Changing a minibinder against a Pedobacter capsid protein

The surface this binder covers, on a capsid protein from Pedobacter, is a patch of beta strands bordered by loops and by a helical stretch near the target's N-terminus. The binder is a chain of 64 residues in three helices. Every structure and outcome here is computed, with a model's assessment of the interface standing in for experiment.

The target sequence is: MARLKLGPWGGIVGALGNHVGYIRKGIAVLRMKSHPTNKKRTDKQKATTQRFQLIIKFIASMNNFTNVGFDVAARKVSPTAQNLAVSYNTKNAITGEYPNQEIDYPKVRVCEGTLPLATGIAVTAEDMGETVKLAFSWQTETDLPAASHRDQIMMLAYLPEIKESVYLDSGARRNEGQDFLMISKNYGAKRYPIVVTYAETYIAFVANDRNNISDSLYCGRIEF

The starting binder is: MSDEDLSPSQKLVVEMVEMRAKRAGASEEEIEELVNIAKGIKDPNKQLEYLDKVNEGVSEYFRQ

The predicted pose of the binder on its target:
């Protein structure tokens, strides 16, 4: 029997048949190389550096997602999608005062654009044992253009306790009204696992042709 | 392996893999292969690693 030529899926099946060692997010490459200076920095300079460092690490956990999320915004400007994501969130998504600055998750933006958002958004957690099913649902809008029914959900769950993200940028169609992510309650080495107990969640939509995207919407902290 | 022997998390991964591969134009043969792999993964962290690879394939399909 001739071997079937599998499209984009053939590489996935072959790679998984040999080993299942691909790490979830890859090594974060968005890390500013620090060059110590001989000058003492003011608290204002240290505060600015702290905000930048917090957001760089945050965006690095989701770089492929925000590259899609800011792609349209980046098309006619010099900054890259990654730089736009970092710039916006450094300016707008930090709370507290130095040295106790933190990410303000309700003010985070992981996608930017003009495509319609959804209403009636709910995120729930279903305990599956060692994993959690995060179920996203939204109300389908009858007054949107017909082409908008083919927009795809983008879903992201950020896990602050391990500073990692789980996401999908090409999910269910807008008119399907639901989709889900799966996350682990335990990460790291088996002897000393890091327990994950909540996620910060976000939704957005991307047009089928990838030429339009919505702003992201913060869906809340989901505890489990 | 039969569906009755699968853990709740394995059943979820199988469902997600089938749904996402079908949405991204995988053939019935490709879906069967992906599902059979999912059924063989018992470690929850390896289930998530596998699902991440499926999700990357989905993203690649829609990106062209």
């Amino acid at each position: 029997m001739a071997r079937l030529k599998l499209g984009p899926w053939g590489g996935i099946v072959g790679a998984l048949g040999n080993h299942v060692g691909y790490i979830r997010k890859g090594i974060a490459v968005l890390r500013m190389k620090s060059h110590p200076t001989n000058k003492k920095r003011t608290d204002k300079q240290k505060a600015t550096t702290q905000r930048f460092q917090l957001i760089i690490k945050f965006i690095a956990s989701m770089n492929n997602f925000t590259n899609v999320g800011f792609d349209v915004a980046a098309r006619k400007v010099s900054p890259t999608a990654q730089n736009l994501a970092v710039s916006y969130n450094t300016k707008n998504a930090i709370t507290g005062e130095y040295p106790n600055q933190e990410i303000d998750y309700p003010k985070v933006r992981v996608c930017e654009g003009t495509l319609p958002l959804a209403t009636g958004i709910a995120v729930t957690a279903e305990d599956m044992g060692e994993t959690v099913k995060l179920a996203f649902s939204w109300q389908t809008e009858t007054d949107l253009p017909a082409a908008s029914h083919r927009d795809q959900i983008m879903m992201l769950a950020y896990l602050p306790e391990i500073k990692e993200s789980v996401y999908l940028d090409s999910g269910a169609r807008r008119n399907e009204g639901q989709d889900f992510l799966m996350i682990s309650k335990n990460y790291g080495a088996k002897r000393y696992p890091i327990v994950v107990t909540y996620a910060e969640t976000y939704i957005a939509f991307v047009a089928n042709d990838r030429n339009n995207i919505s702003d992201s919407l913060y869906c809340g902290r989901i505890e489990f | 392996m039969s569906d009755e022997d699968l853990s709740p998390s394995q059943k979820l991964v199988v469902e997600m893999v089938e749904m996402r591969a079908k949405r991204a134009g995988a053939s019935e043969e490709e879906i069967e292969e992906l599902v059979n792999i999912a059924k063989g993964i018992k470690d929850p962290n390896k289930q998530l690693e596998y699902l991440d690879k499926v999700n990357e394939g989905v993203s690649e399909y829609f990106r062209q």

At the outset, helices 1 and 3 lie across the target's strands around Leu168 and Met182, while residues from all three helices gather around its Trp9. Each mutant is compared with the parent sequence, meaning the best design up to that point.

The first mutant, N55I in helix 3, is predicted to bind far more weakly. Asn55 rests against the target's Leu168, which might seem to invite a hydrophobic partner, yet with isoleucine the binder cannot be placed reliably. The branched side chain may fit poorly, or the polar amide may be needed.

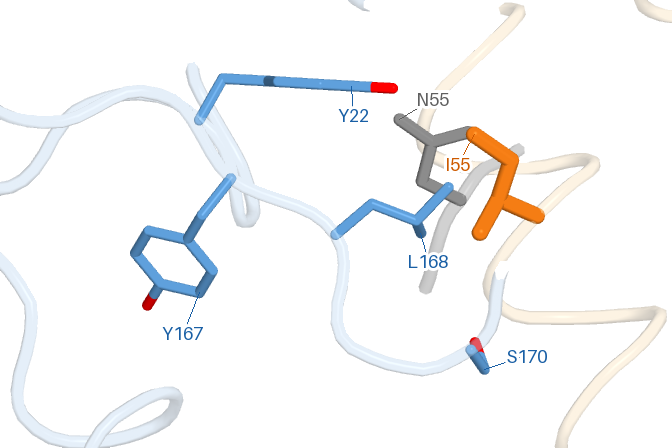
N55I, with the old side chain in gray, the new one in orange, and target residues Tyr22, Tyr167, Leu168 and Ser170 in blue. Here and below, any dashes link polar atoms that lie close in one sampled model; the text follows the consensus of the predictions, so the two can differ.

E30D, in helix 2, scores level with the parent sequence and is not kept. Glu30 only grazes the target's Trp9, and the shorter aspartate grazes Trp9 and Val13. A few contacts appear elsewhere, but this peripheral position seems to accept either acid.

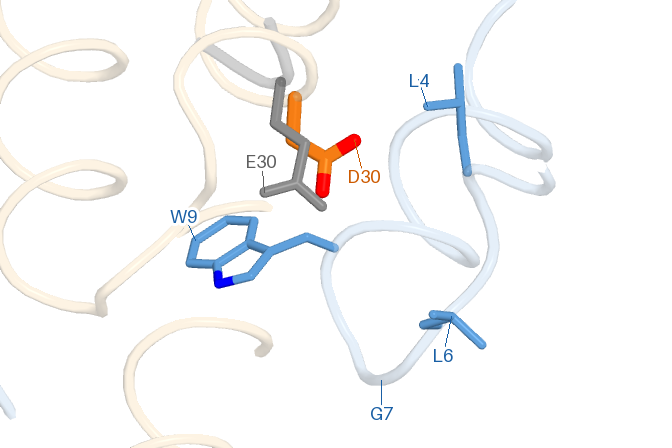
E30D beside the target's Leu6, Gly7 and Trp9.

With R23N and E29D together, predicted binding is much weaker. Arg23, in helix 1, lies against the target's Gly171 and Ala172 and forms a salt bridge with Glu176. The mutant docks differently, with Asn23 hydrogen bonding to the target's Glu164 and the backbone of Ile162. Position 29 has no lasting contact in either form, so losing the long, charged arginine is the likelier cause, though the pair is not separated.

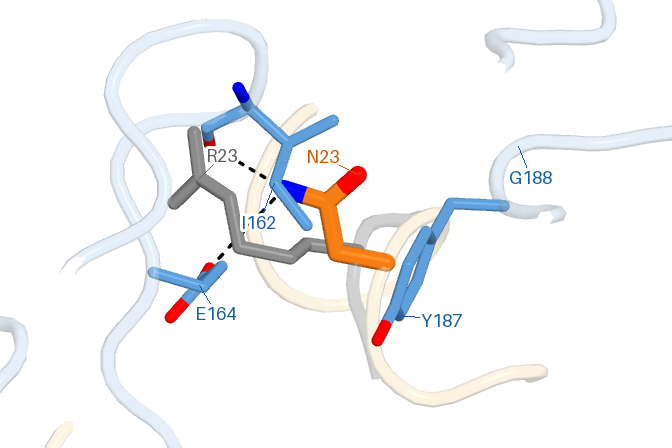
R23N near the target's Ile162 and Glu164, with the old binder overlaid on the new pose.

F62T is predicted to destabilize the complex severely. At the end of helix 3, Phe62 spreads its ring over the target's Gln152, Ser170 and Arg210. Threonine leaves no dependable binding pose, probably because it is too small to cover that surface.

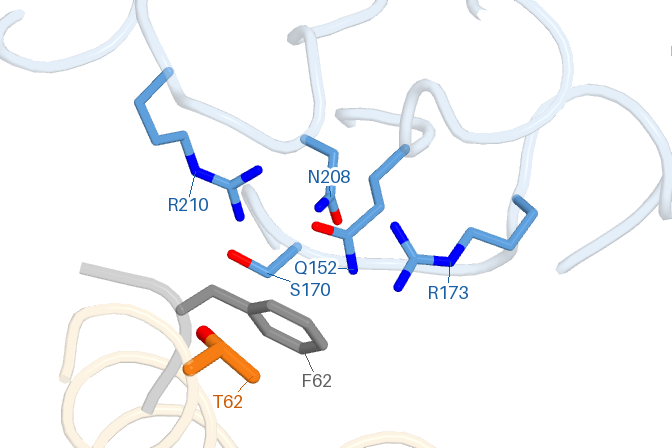
F62T overlaid on the earlier pose, by the target's Gln152, Ser170 and Arg210.

The L48M mutant is predicted to bind more tightly and becomes the parent sequence. Leu48, in helix 3, touches the target's Met182, Ile183 and Ser184. Methionine keeps the first two and reaches Val166, suggesting that a longer, flexible chain suits this hydrophobic patch. The binder also moves somewhat: its Glu15 gains a salt bridge to the target's Lys133, while its Arg20 loses one to Asp179.

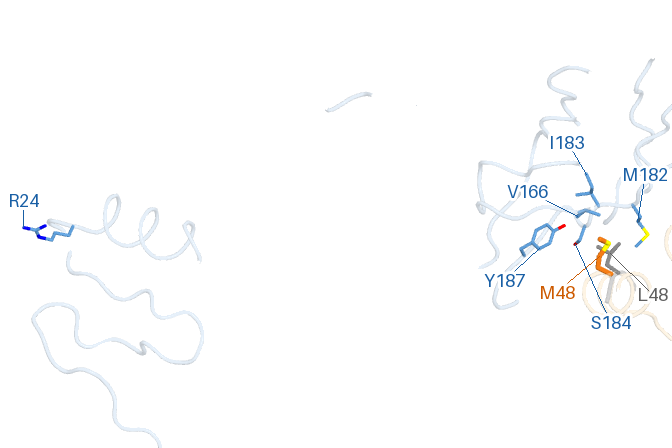
L48M among the target's Val166, Met182, Ile183 and Ser184.

M19K, in helix 1, scores above the parent sequence and is carried forward. Met19 leans on the target's Phe180, whereas lysine has no persistent partner. As the binder resettles, its Ala21, Ala24 and Ala26 close around the target's Trp9, and salt bridges from its Glu15 and Arg23 drop away. The benefit may come from this repositioning, since the lysine's own contacts do not explain it.

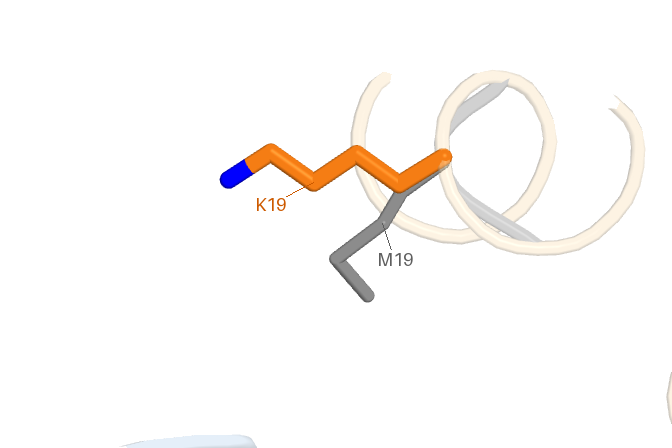
M19K with the old binder overlaid on the new pose, where no target residue is near enough to draw.

Pairing L12I with V58H gives far weaker predicted binding. The binder's Leu12 nestles among the target's Met128, Lys133, Phe180 and Met182, and its Val58 meets Trp9 and Ser170. The mutant has no trustworthy pose. Isoleucine branches closer to the backbone and histidine is larger and more polar, so either could spoil a close fit.

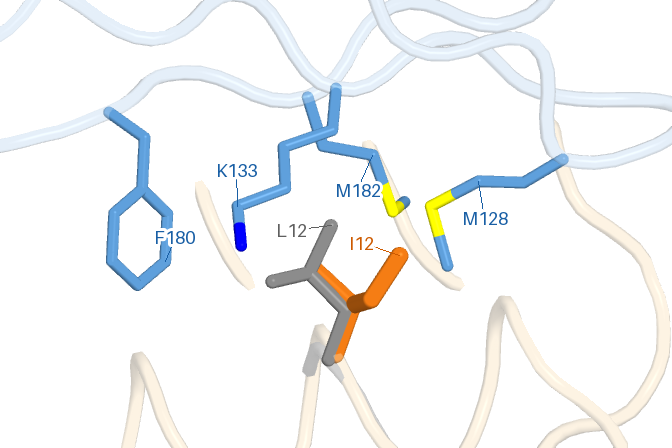
L12I overlaid on the earlier pose, among the target's Met128, Lys133, Phe180 and Met182.

R23K with K53E scores far below the parent sequence. Arg23 contacts the target's Gly171 and pairs with Glu176, while Lys53 in helix 3 lies against the target's Leu16. No clear arrangement emerges for the mutant. Lysine keeps the charge at 23 but lacks arginine's broad hydrogen-bonding group, and glutamate reverses the charge at 53; either or both may be responsible.

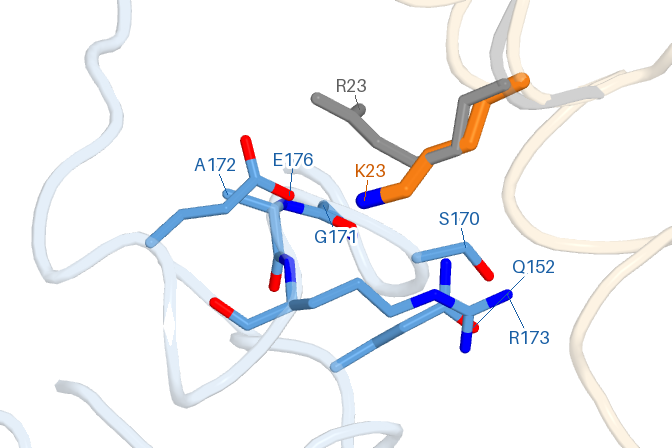
R23K overlaid on the earlier pose, near the target's Gly171, Ala172 and Glu176.

M48W plus D52N, both in helix 3, is predicted to bind much more weakly. Tryptophan gives up methionine's contacts with the target's Val166, Met182 and Ile183 and sits against Ser184 and Tyr187 instead. Asn52 loses the salt bridge that aspartate makes with the target's Arg24, and the binder's Leu12 comes away from Met182. Both excess bulk and lost charge are plausible causes.

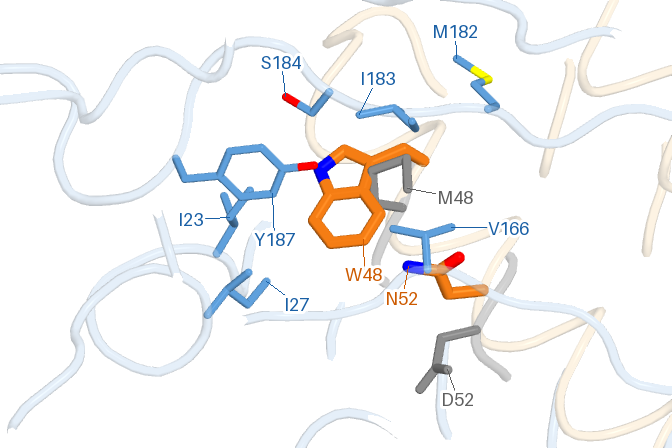
M48W and D52N, with the target's Val166, Met182, Ile183, Ser184 and Tyr187.

V13L with M16A is predicted to stabilize the complex, and both changes enter the parent sequence. In helix 1, Leu13 touches the target's Met182 as valine does, while Ala16 keeps only Phe180 of methionine's partners Phe180, Leu181 and Met182. The binder's Ser9 now hydrogen bonds to the target's Thr131 and the backbone of Met128. Enlarging one side chain while trimming another may seat the helix better, but neither change can be credited alone.

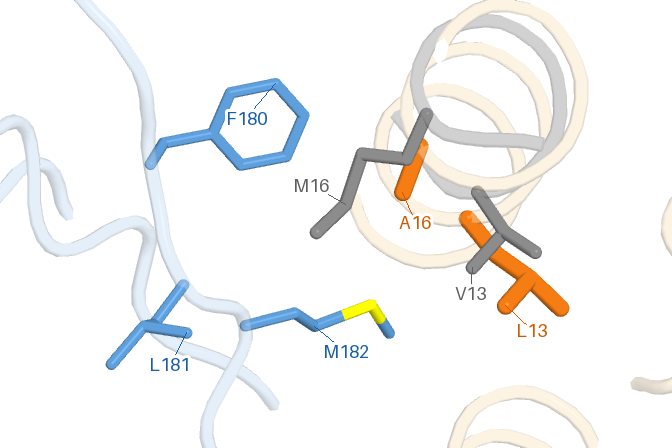
V13L and M16A against the target's Phe180, Leu181 and Met182.

A26V leaves predicted binding about the same and is set aside. Ala26, in the loop after helix 1, touches the target's Trp9. With valine the binder shifts and that contact goes, along with those from its Ala21, Ala24 and Leu34 to the same ring. The contacts do not show why this costs so little.

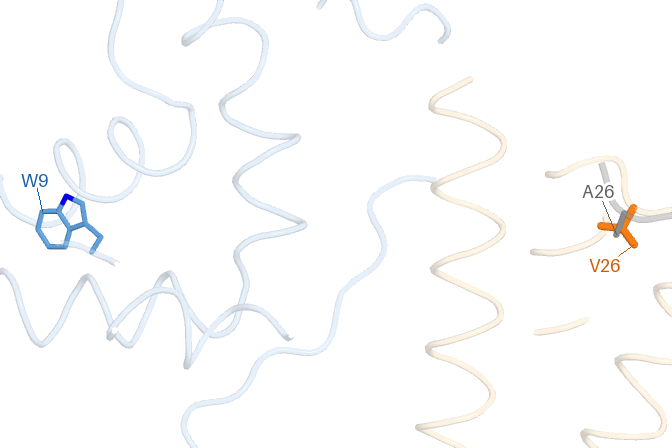
A26V and the target's Trp9.

The S59P mutant scores below the parent sequence. Ser59, in helix 3, hydrogen bonds to the target's Asp169. Proline cannot make that bond and tends to distort a helix, and both effects may contribute. The binder is displaced, and its Ala21, Ala24 and Ala26 leave the target's Trp9.

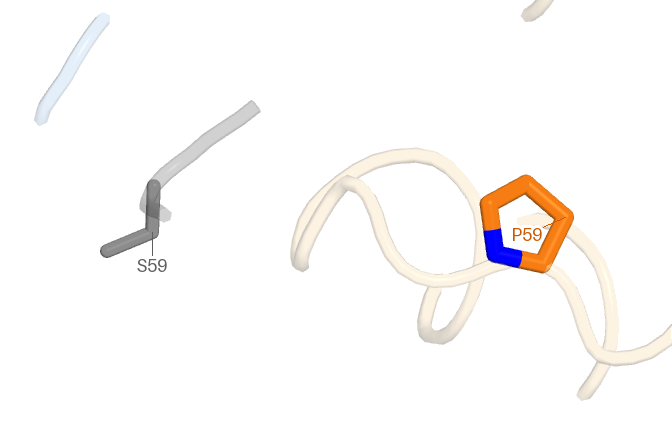
S59P with the old binder overlaid on the new pose, and no target residue within drawing range.

For K19Y combined with M48H, predicted binding is far weaker. Lys19 only brushes the target's Phe180, and tyrosine adds a hydrogen bond to Glu176. Histidine, however, keeps just Val166 of Met48's target partners, losing Met182, Ile183 and Ser184, and the binder's Ser9 loses its hydrogen bonds to Met128 and Thr131. A rigid ring may suit position 48 poorly, although the tyrosine could share the blame.

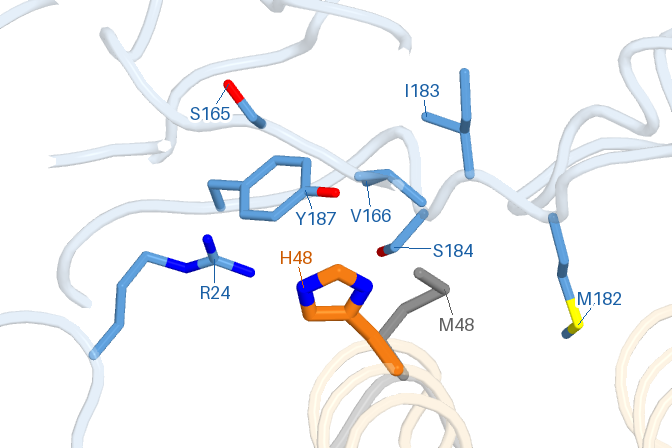
M48H by the target's Val166, Met182, Ile183 and Ser184.

L13I scores about even with the parent sequence, so leucine stays. Both side chains touch the target's Met182, suggesting that either hydrophobic shape will do. The salt bridge between the binder's Glu15 and the target's Lys133, present again in the parent sequence, disappears at no evident cost.

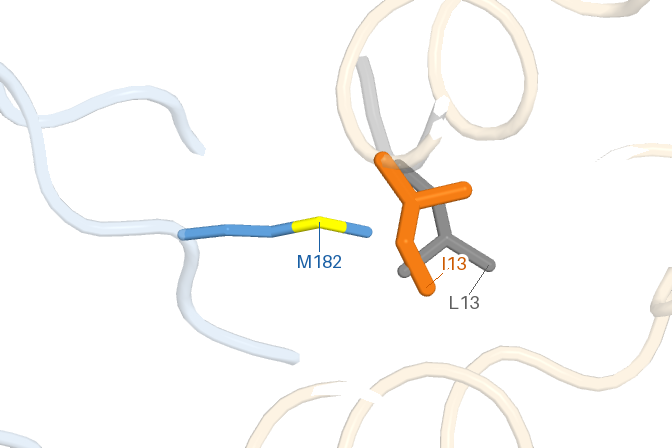
L13I next to the target's Met182.

M48Q with G57Q makes little difference to predicted binding and is not adopted. Gln48 only skims the target residues that methionine presses against, while Gln57 turns glycine's faint contact with the target's Pro8, Trp9 and Ile12 into real packing. The binder's Arg20 regains its salt bridge to Asp179, and its Ser9 loses its hydrogen bonds. Gains and losses may simply cancel.

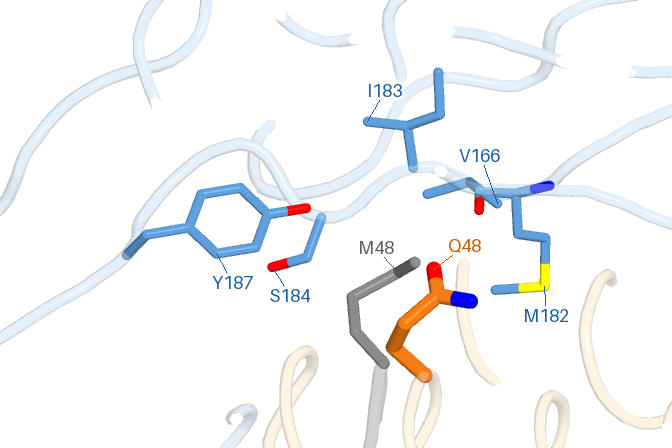
M48Q beside the target's Val166, Met182, Ile183 and Ser184.

S9T together with N55R is predicted to destabilize the complex greatly. The binder's Ser9 bonds to the target's Thr131 and Met128, and its Asn55 sits against Leu168; the mutant yields no credible pose. Threonine's extra methyl could crowd the first site, but since isoleucine alone at 55 also scores far lower, arginine there may be enough to explain the result.

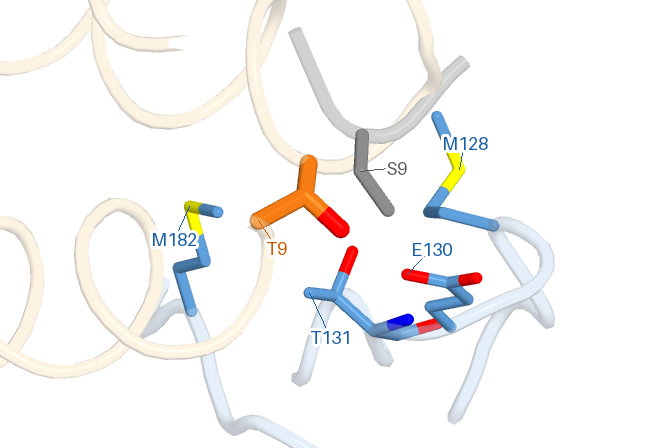
S9T overlaid on the earlier pose, near the target's Met128, Glu130 and Thr131.

N45G is predicted to bind about as tightly as the parent sequence, which is retained. Asn45, early in helix 3, hydrogen bonds to the backbone of the target's Gly188, and glycine makes no steady contact. That bond appears to add little.

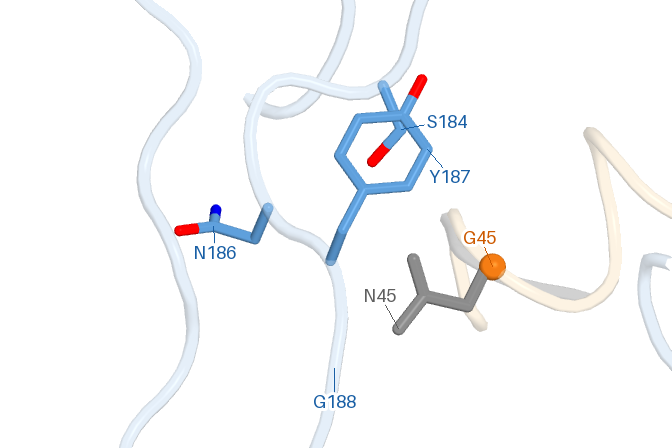
N45G near the target's Asn186, Tyr187 and Gly188.

The best design overall carries V13L, M16A, M19K and L48M. It scores far above the starting binder, and its interface is predicted with confidence.

Its sequence is: MSDEDLSPSQKLLVEAVEKRAKRAGASEEEIEELVNIAKGIKDPNKQMEYLDKVNEGVSEYFRQ

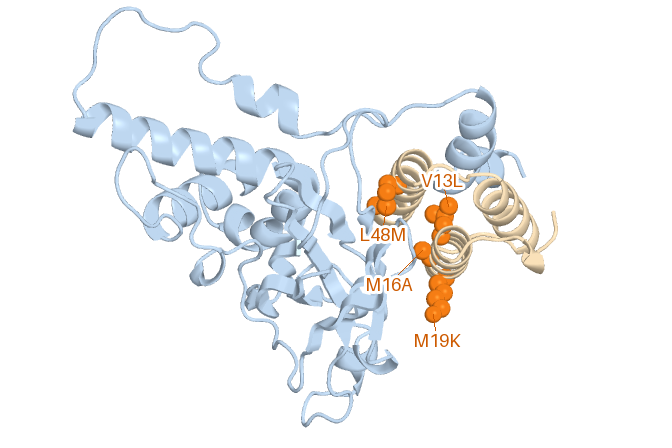
The final complex, with the target in pale blue, the binder in pale orange and the changed side chains as orange spheres.

The predictions favor a binder that covers the target's strands from Val166 to Leu168 and Phe180 to Ile183 with well-fitted, mostly hydrophobic side chains. That means leucine at binder position 12, leucine or isoleucine at 13 alongside a small alanine at 16, and flexible methionine at 48. Along helix 3, they favor keeping asparagine at 55, a serine at 59 to bond with the target's Asp169, and the phenylalanine ring at 62. Position 19 does better with lysine than methionine, while 26, 30 and 45 tolerate the substitutions tried.

The clearest things to avoid, by these predictions, are isoleucine at 55, proline at 59 and a small threonine at 62. Evidence from paired changes is less certain, but it argues against rings at 48 and for keeping the binder's Ser9 by the target's Thr131, its Arg23 near the acidic Glu176 and Asp179, its Asp52 as a partner for Arg24, and its Val58 against Trp9.